Q: The target is a Roadblock/LAMTOR2 domain-containing protein from an unclassified Polaromonas.

Target sequence: MASDEFRAAWARLNEDCPQVQGAVLATREGLLLSASGCLQDEVSAASAADLAERVEQNLSLMVSTQCSELLIWAAPSVWYLTRLAVPCVLMVCATPACRTGALRLAGQNVARQLSQLLVQAELSAREERDCPAP

Starting minibinder: SEDEEILEKVAKVERVARPYKELFEKISKELREKNGDNIETRYEIIKVYFKLRYAAREELEKELAN

The two are predicted to dock like this:
Amino acid sequence: MASDEFRAAWARLNEDCPQVQGAVLATREGLLLSASGCLQDEVSAASAADLAERVEQNLSLMVSTQCSELLIWAAPSVWYLTRLAVPCVLMVCATPACRTGALRLAGQNVARQLSQLLVQAELSAREERDCPAP
Amino acid sequence: SEDEEILEKVAKVERVARPYKELFEKISKELREKNGDNIETRYEIIKVYFKLRYAAREELEKELAN
Repeated sequence: MASDEFRAAWARLNEDCPQVQGAVLATREGLLLSASGCLQDEVSAASAADLAERVEQNLSLMVSTQCSELLIWAAPSVWYLTRLAVPCVLMVCATPACRTGALRLAGQNVARQLSQLLVQAELSAREERDCPAP
Repeated sequence: SEDEEILEKVAKVERVARPYKELFEKISKELREKNGDNIETRYEIIKVYFKLRYAAREELEKELAN
């Protein structure tokens, strides 16, 4: 059973970047899917999604490009926000001792891992609806 | 299980959100065609986007409460 895969993803994030204090995975609409550490609440999910969407909408309407990730310095923390291959966002909070390159790489890796999990789940659910076993 | 619950939420989100995404694309195109590409129109499009996004989230919350 796959109940450990999201927890394993969060554990790997912390192994890759020990300065991470929390993380949240949310849908584009702000629905909390999974979280760790200091970001385990609905407000964090809604806020991460709102931030990502406001940046994306403002940039997309002003320039012909898409914003895929953000690094935000907001003392006393550093934040990394990225979109996944599915319509979801990941937001990670780390201490200022964190090297931003390490934070970005760790966030990219876990985002890829989470994207794979979510894509596989979507394909499995679609298969059940389209071709239910007799 | 926690993973199974997360995956069920993803399936519901796609089902519920798709009509809102399609509606936004239609309204955005209509606004640009009718009013042109200017800063006022861009702000109107952003307002529509967030109205539809919040409506989708509200509908999702109702579905998840069941």

All structures and outcomes here are computed predictions of the interface, not laboratory measurements.

Binder L60, in helix 2, rests against target E29. Would the L60Y mutant be preferred over the starting design for engaging the target?

A: No, the starting design is predicted to bind better and remains the baseline. The mutant has no reliable placement on the target. Tyrosine may be too bulky to sit beside the target loop that carries E29.

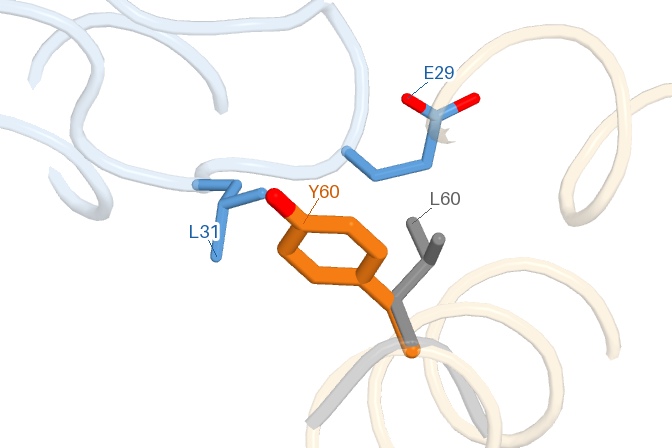
L60Y near target E29 and L31, with the old side chain gray, the new one orange and target residues blue. Dashes in these pictures mark polar contacts in a single prediction; the text goes by what most predictions agree on, which may be fewer bonds.

Q: Binder E61, in helix 2, has no consistent target contact. Tell me whether E61K affects binding.

A: It seems to: predicted binding improves. The lysine only grazes target L31 and E42, while binder R53 gains a hydrogen bond to the backbone of target A49. A positive charge probably suits the neighborhood of acidic target E42 better. E61K joins the baseline.

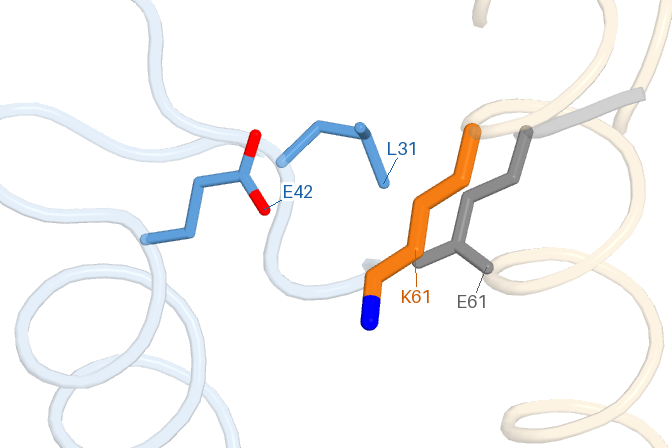
E61K with target L31 and E42.

Q: Binder F50, in helix 2, lies against E53, R54 and Q57 on a target helix. Would F50Y disrupt binding?

A: Yes, binding is predicted to suffer, so F50 stays. No trustworthy pose emerges. Tyrosine adds only a hydroxyl, which may lack room or a hydrogen-bond partner against that helix.

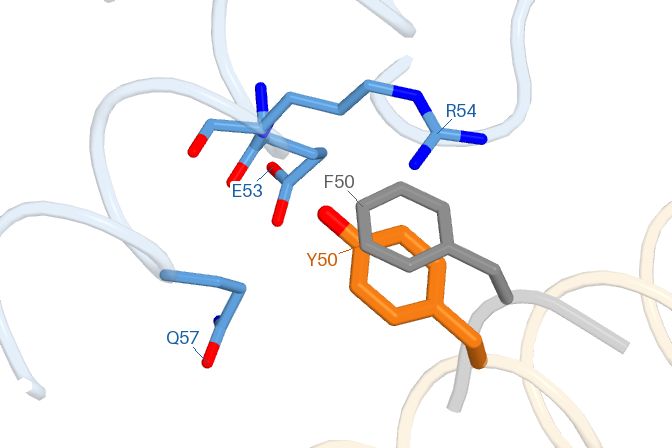
F50Y with target E53, R54 and Q57.

Q: Binder R57, in helix 2, hydrogen-bonds to the backbone of target E29, touches target L31 and A46, and forms a salt bridge with target D50. Is the binder worse than the baseline after R57S?

A: Yes, it is predicted to bind far worse, and its position becomes uncertain. Serine is presumably too short to span the target's loop and helix, and it has no charge to offer the aspartate.

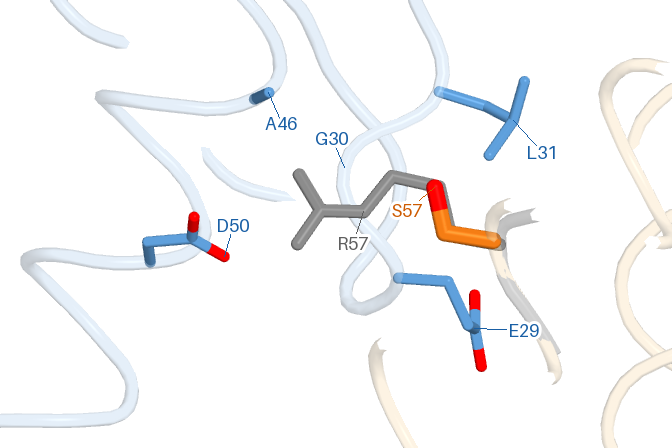
R57S with target E29, G30, L31, A46 and D50.

Q: One turn away, binder R53 hydrogen-bonds to the backbone of target R28 and A49. It also lies against target E29, D50 and E53, forming a salt bridge with D50. Will R53H let the binder engage more strongly?

A: No, far less strongly in the prediction, with no dependable pose. Histidine is shorter and mostly neutral, so it probably cannot reproduce arginine's network in this acidic patch.

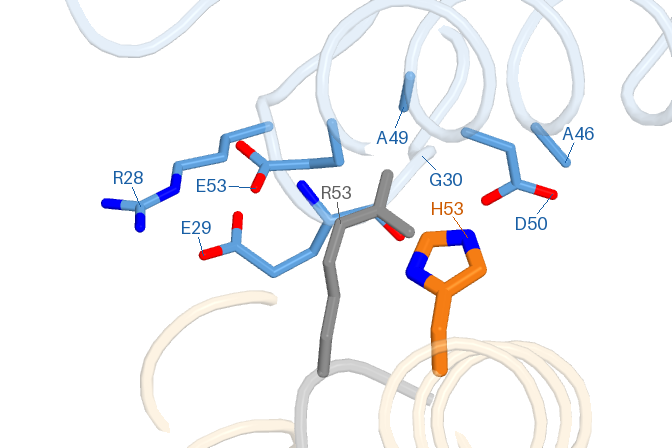
R53H with target R28, E29, A49, D50 and E53.

Q: Would R53Y, replacing that same arginine with its backbone bonds and salt bridge, be preferred over the baseline?

A: No, the baseline is expected to bind far better and keeps R53. Again the mutant finds no convincing placement. Both ring substitutions suggest that bulk cannot stand in for arginine's charge and hydrogen-bond donors.

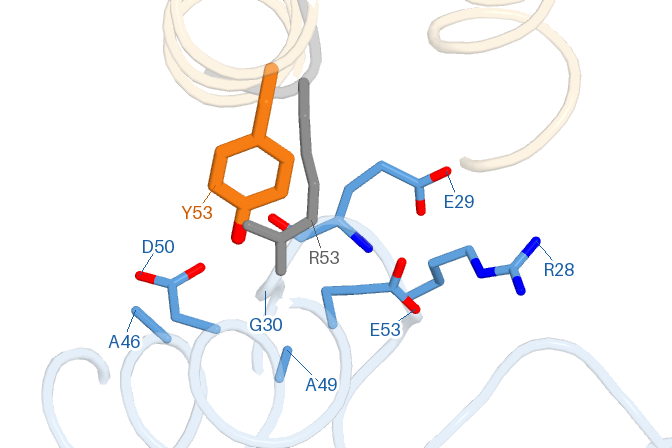
R53Y with target R28, E29, A49, D50 and E53.

Q: Binder I6, in helix 1, nestles against target F6 and L33. Tell me whether I6P affects binding.

A: It seems to: modelled binding weakens greatly, and the pose is unresolved. The likely cost is isoleucine's fit on this hydrophobic patch. Proline, which lacks a backbone NH, may also distort the helix.

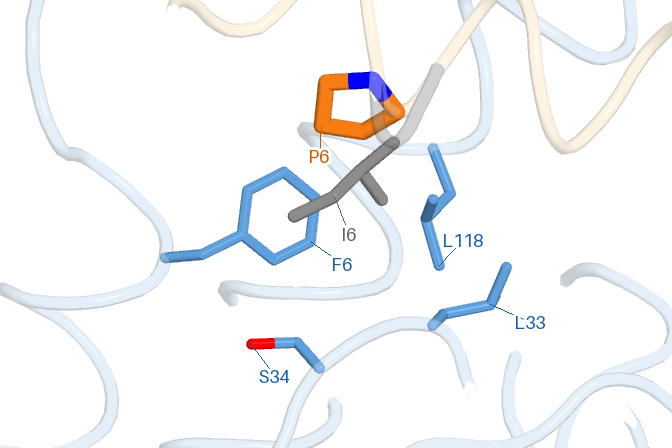
I6P with target F6, L33, S34 and L118.

Q: Binder Y49, in helix 2, hydrogen-bonds to target E53 and leans on target Q57. Would Y49D disrupt binding?

A: No, predicted binding looks undisturbed. The aspartate forms a salt bridge with target R28 and a hydrogen bond with target Q57, but sits near the like charge of target E53. Binder R53 also loses some contacts and now lies against positive target R28. Gains and losses may cancel, and the baseline keeps Y49.

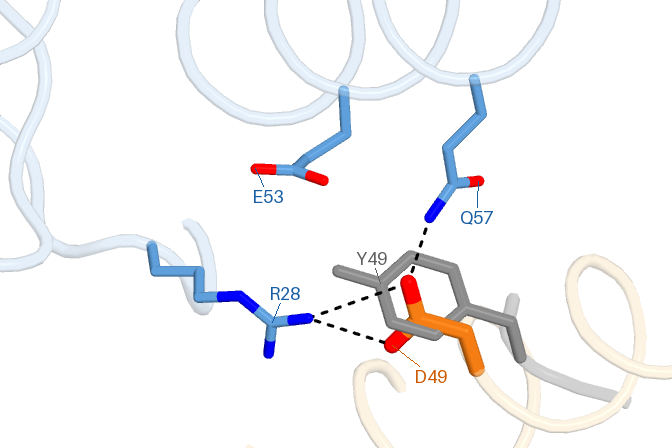
Y49D with target R28, E53 and Q57.

Q: Returning to binder I6 and its contacts with target F6 and L33, is the binder worse after I6M?

A: Yes, computed binding is far worse, with no settled pose, so I6 stays. Methionine is hydrophobic and comfortable in helices, which suggests that the patch needs isoleucine's compact, branched shape in particular.

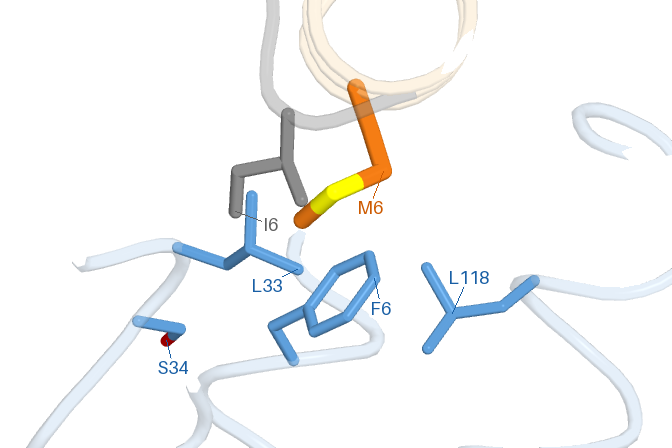
I6M with target F6, L33, S34 and L118.

Q: Binder V48, in helix 2, makes no lasting contact with the target. Will V48T let the binder engage more strongly?

A: No, it is predicted to engage about as strongly. Threonine also stays clear of the target, and binder R57 loses its contact with target L31. A swap of similar size away from the interface probably matters little, and it is not kept.

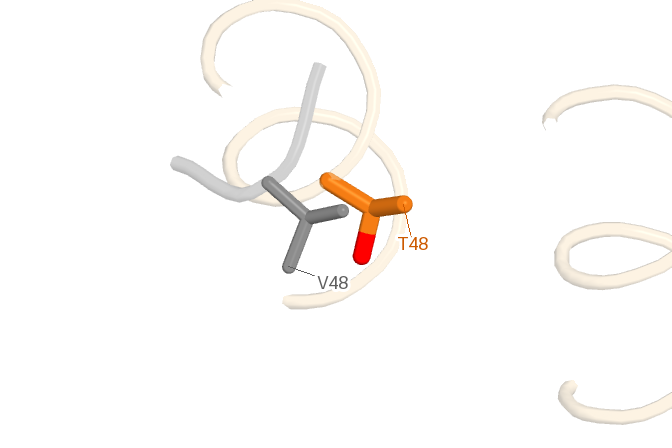
V48T, with no target residue near enough to draw.

Q: In the baseline, binder L60 touches target E29 and L31. Would the L60A mutant be preferred for engaging the target?

A: Yes, it is predicted to bind far better. Alanine still touches target L31, and binder V13 now reaches that leucine too. Together with the tyrosine result, this suggests that a small side chain lets the target loop settle against both binder helices. The baseline becomes L60A/E61K.

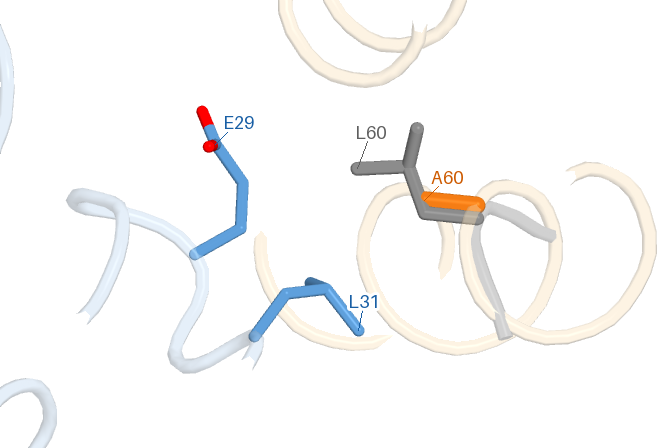
L60A with target E29 and L31.

Q: Binder K21, in helix 1, only brushes target E29. Tell me whether K21I affects binding.

A: It doesn't appear to in the prediction. Isoleucine makes a similarly glancing contact, with target R28. The position seems too peripheral for this change to count, and K21 stays.

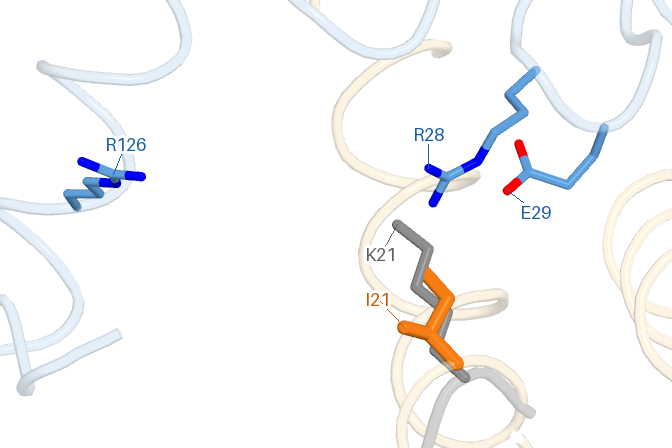
K21I with target R28, E29 and R126.

Q: Binder K9, in helix 1, hydrogen-bonds to the backbone of target L32 and lies along target L33. Would K9E disrupt binding?

A: Yes, predicted binding is severely disrupted, and the mutant cannot be placed with confidence. Lysine can donate a hydrogen bond to a backbone carbonyl and glutamate cannot, so the mutation probably removes an anchor. The reversed charge may add to the cost.

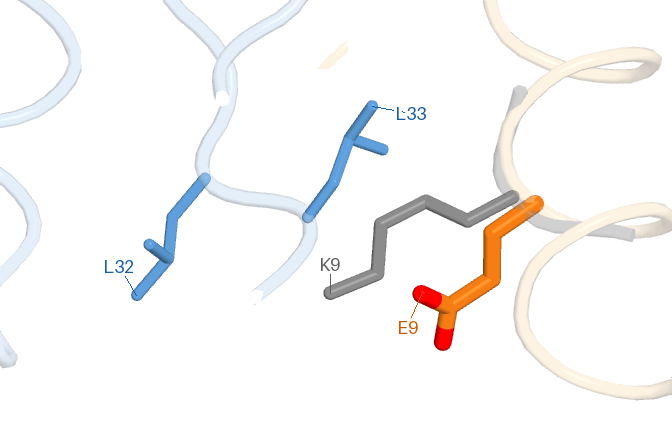
K9E with target L32 and L33.

Q: Its neighbor, binder V10, touches target L33. Is the binder worse than the baseline after V10F?

A: No, it is predicted to bind better. Phenylalanine keeps that contact and extends to target V86, P87, C88, L118, A121 and E122. The ring appears to fill a largely hydrophobic hollow beyond valine's reach. Nearby contacts shift too, with binder E14 meeting target P87 and binder R15 meeting target A125. The baseline is now V10F/L60A/E61K.

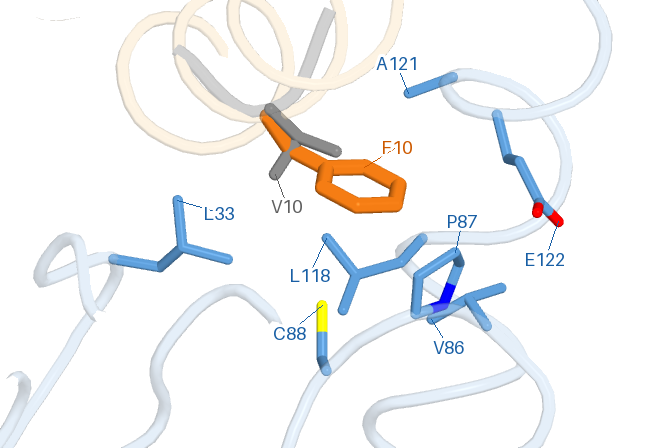
V10F with target L33, V86, P87, C88, L118, A121 and E122.

Q: Binder L7, in helix 1, sits against target F6, L118 and A121. Will L7K let the binder engage more strongly?

A: No, about as strongly, by the prediction. Lysine retains only the contact with target F6, while binder A11 picks up target A121. Lysine's hydrocarbon stem may partly substitute for leucine, with its charge left in solvent. L7 stays.

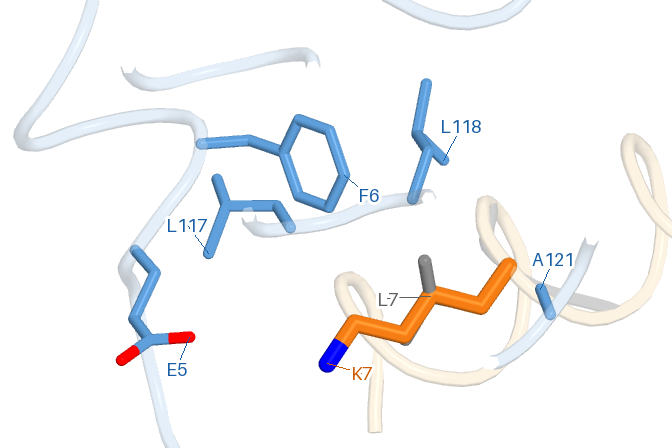
L7K with target E5, F6, L117, L118 and A121.

Q: Binder R18, in helix 1, hydrogen-bonds to the backbone of target R126 and rests on target R129. Would R18I be preferred over the baseline?

A: No, the baseline is predicted to bind far better. The mutant adopts a different pose, in which isoleucine has no stable target contact. Arginine may tether helix 1 to the target's C-terminal helix in a way that a shorter, nonpolar side chain cannot.

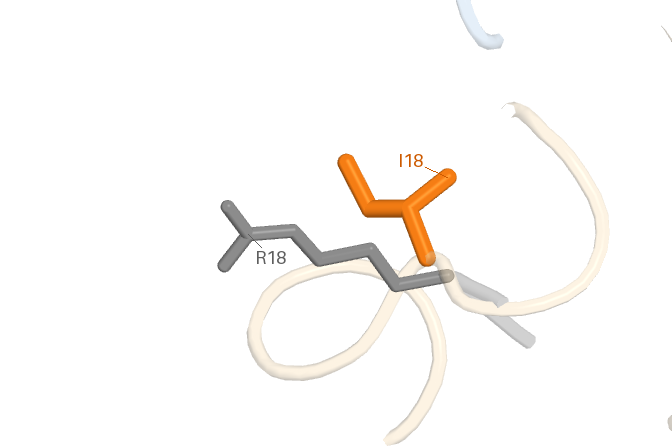
R18I, with no target residue near enough to draw.

Q: Binder I46, in helix 2, contacts target Q57 and L61. Tell me whether I46E affects binding.

A: It doesn't appear to: computed binding is about the same. Glutamate keeps target Q57 but loses target L61. Elsewhere, binder R53 regains its hydrogen bond to the backbone of target A49, while binder R57 loses one to target G30. These shifts may balance out, and I46 stays.

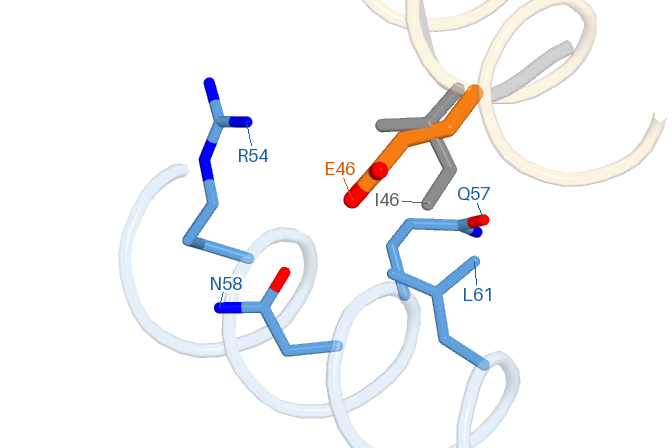
I46E with target R54, Q57, N58 and L61.

Q: Binder E2, at the start of helix 1, forms a salt bridge with target R7 but lies near the like charge of target D4. Would E2R disrupt binding?

A: No, modelled binding looks undisturbed. Arginine makes no persistent target contact. Losing an attraction and a repulsion together may cost little at a helix tip, and the mutation is not carried forward.

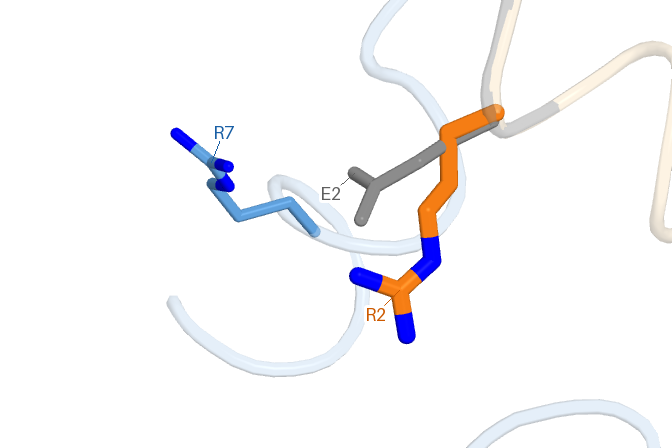
E2R with target R7.

Q: Which design comes out best overall?

A: V10F/L60A/E61K, which is predicted to bind far better than the start and has a confidently modelled interface.

Final sequence: SEDEEILEKFAKVERVARPYKELFEKISKELREKNGDNIETRYEIIKVYFKLRYAAREEAKKELAN

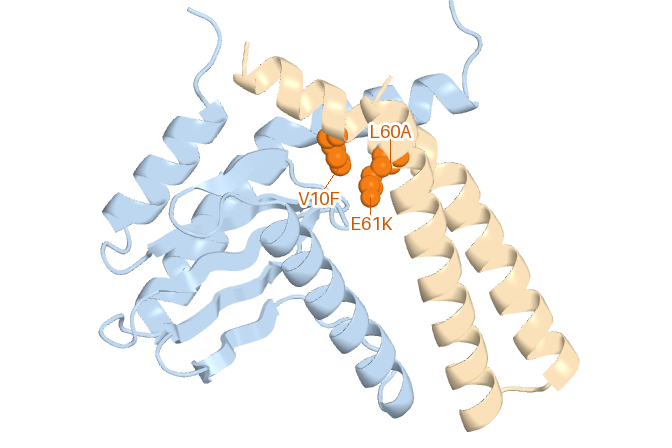
The whole final complex, with the target pale blue, the binder pale orange and the side chains of V10F/L60A/E61K as orange spheres.

Q: What does this target want from a binder?

A: On binder helix 1, the predictions favor hydrophobic side chains of particular shapes: isoleucine at position 6 against target F6 and L33, and phenylalanine at 10 in the hollow between target L33, P87 and L118. They also favor long, positive hydrogen-bond donors at binder K9 and R18, which reach the target's backbone.

On binder helix 2, they favor arginines at 53 and 57, which bond to the backbone of the target loop from R28 to G30, close to acidic target D50. Phenylalanine suits binder position 50, against the target helix. Near target L31, the preference is for a small alanine at binder position 60 and lysine over glutamate at 61.

The mutations tried at binder positions 2, 7, 21, 46, 48 and 49 make little predicted difference, even where they make or break a salt bridge. The predictions argue against replacing the binder's arginines at 18, 53 and 57, reversing the charge at 9, putting proline or methionine at 6, or putting tyrosine at 50 or 60.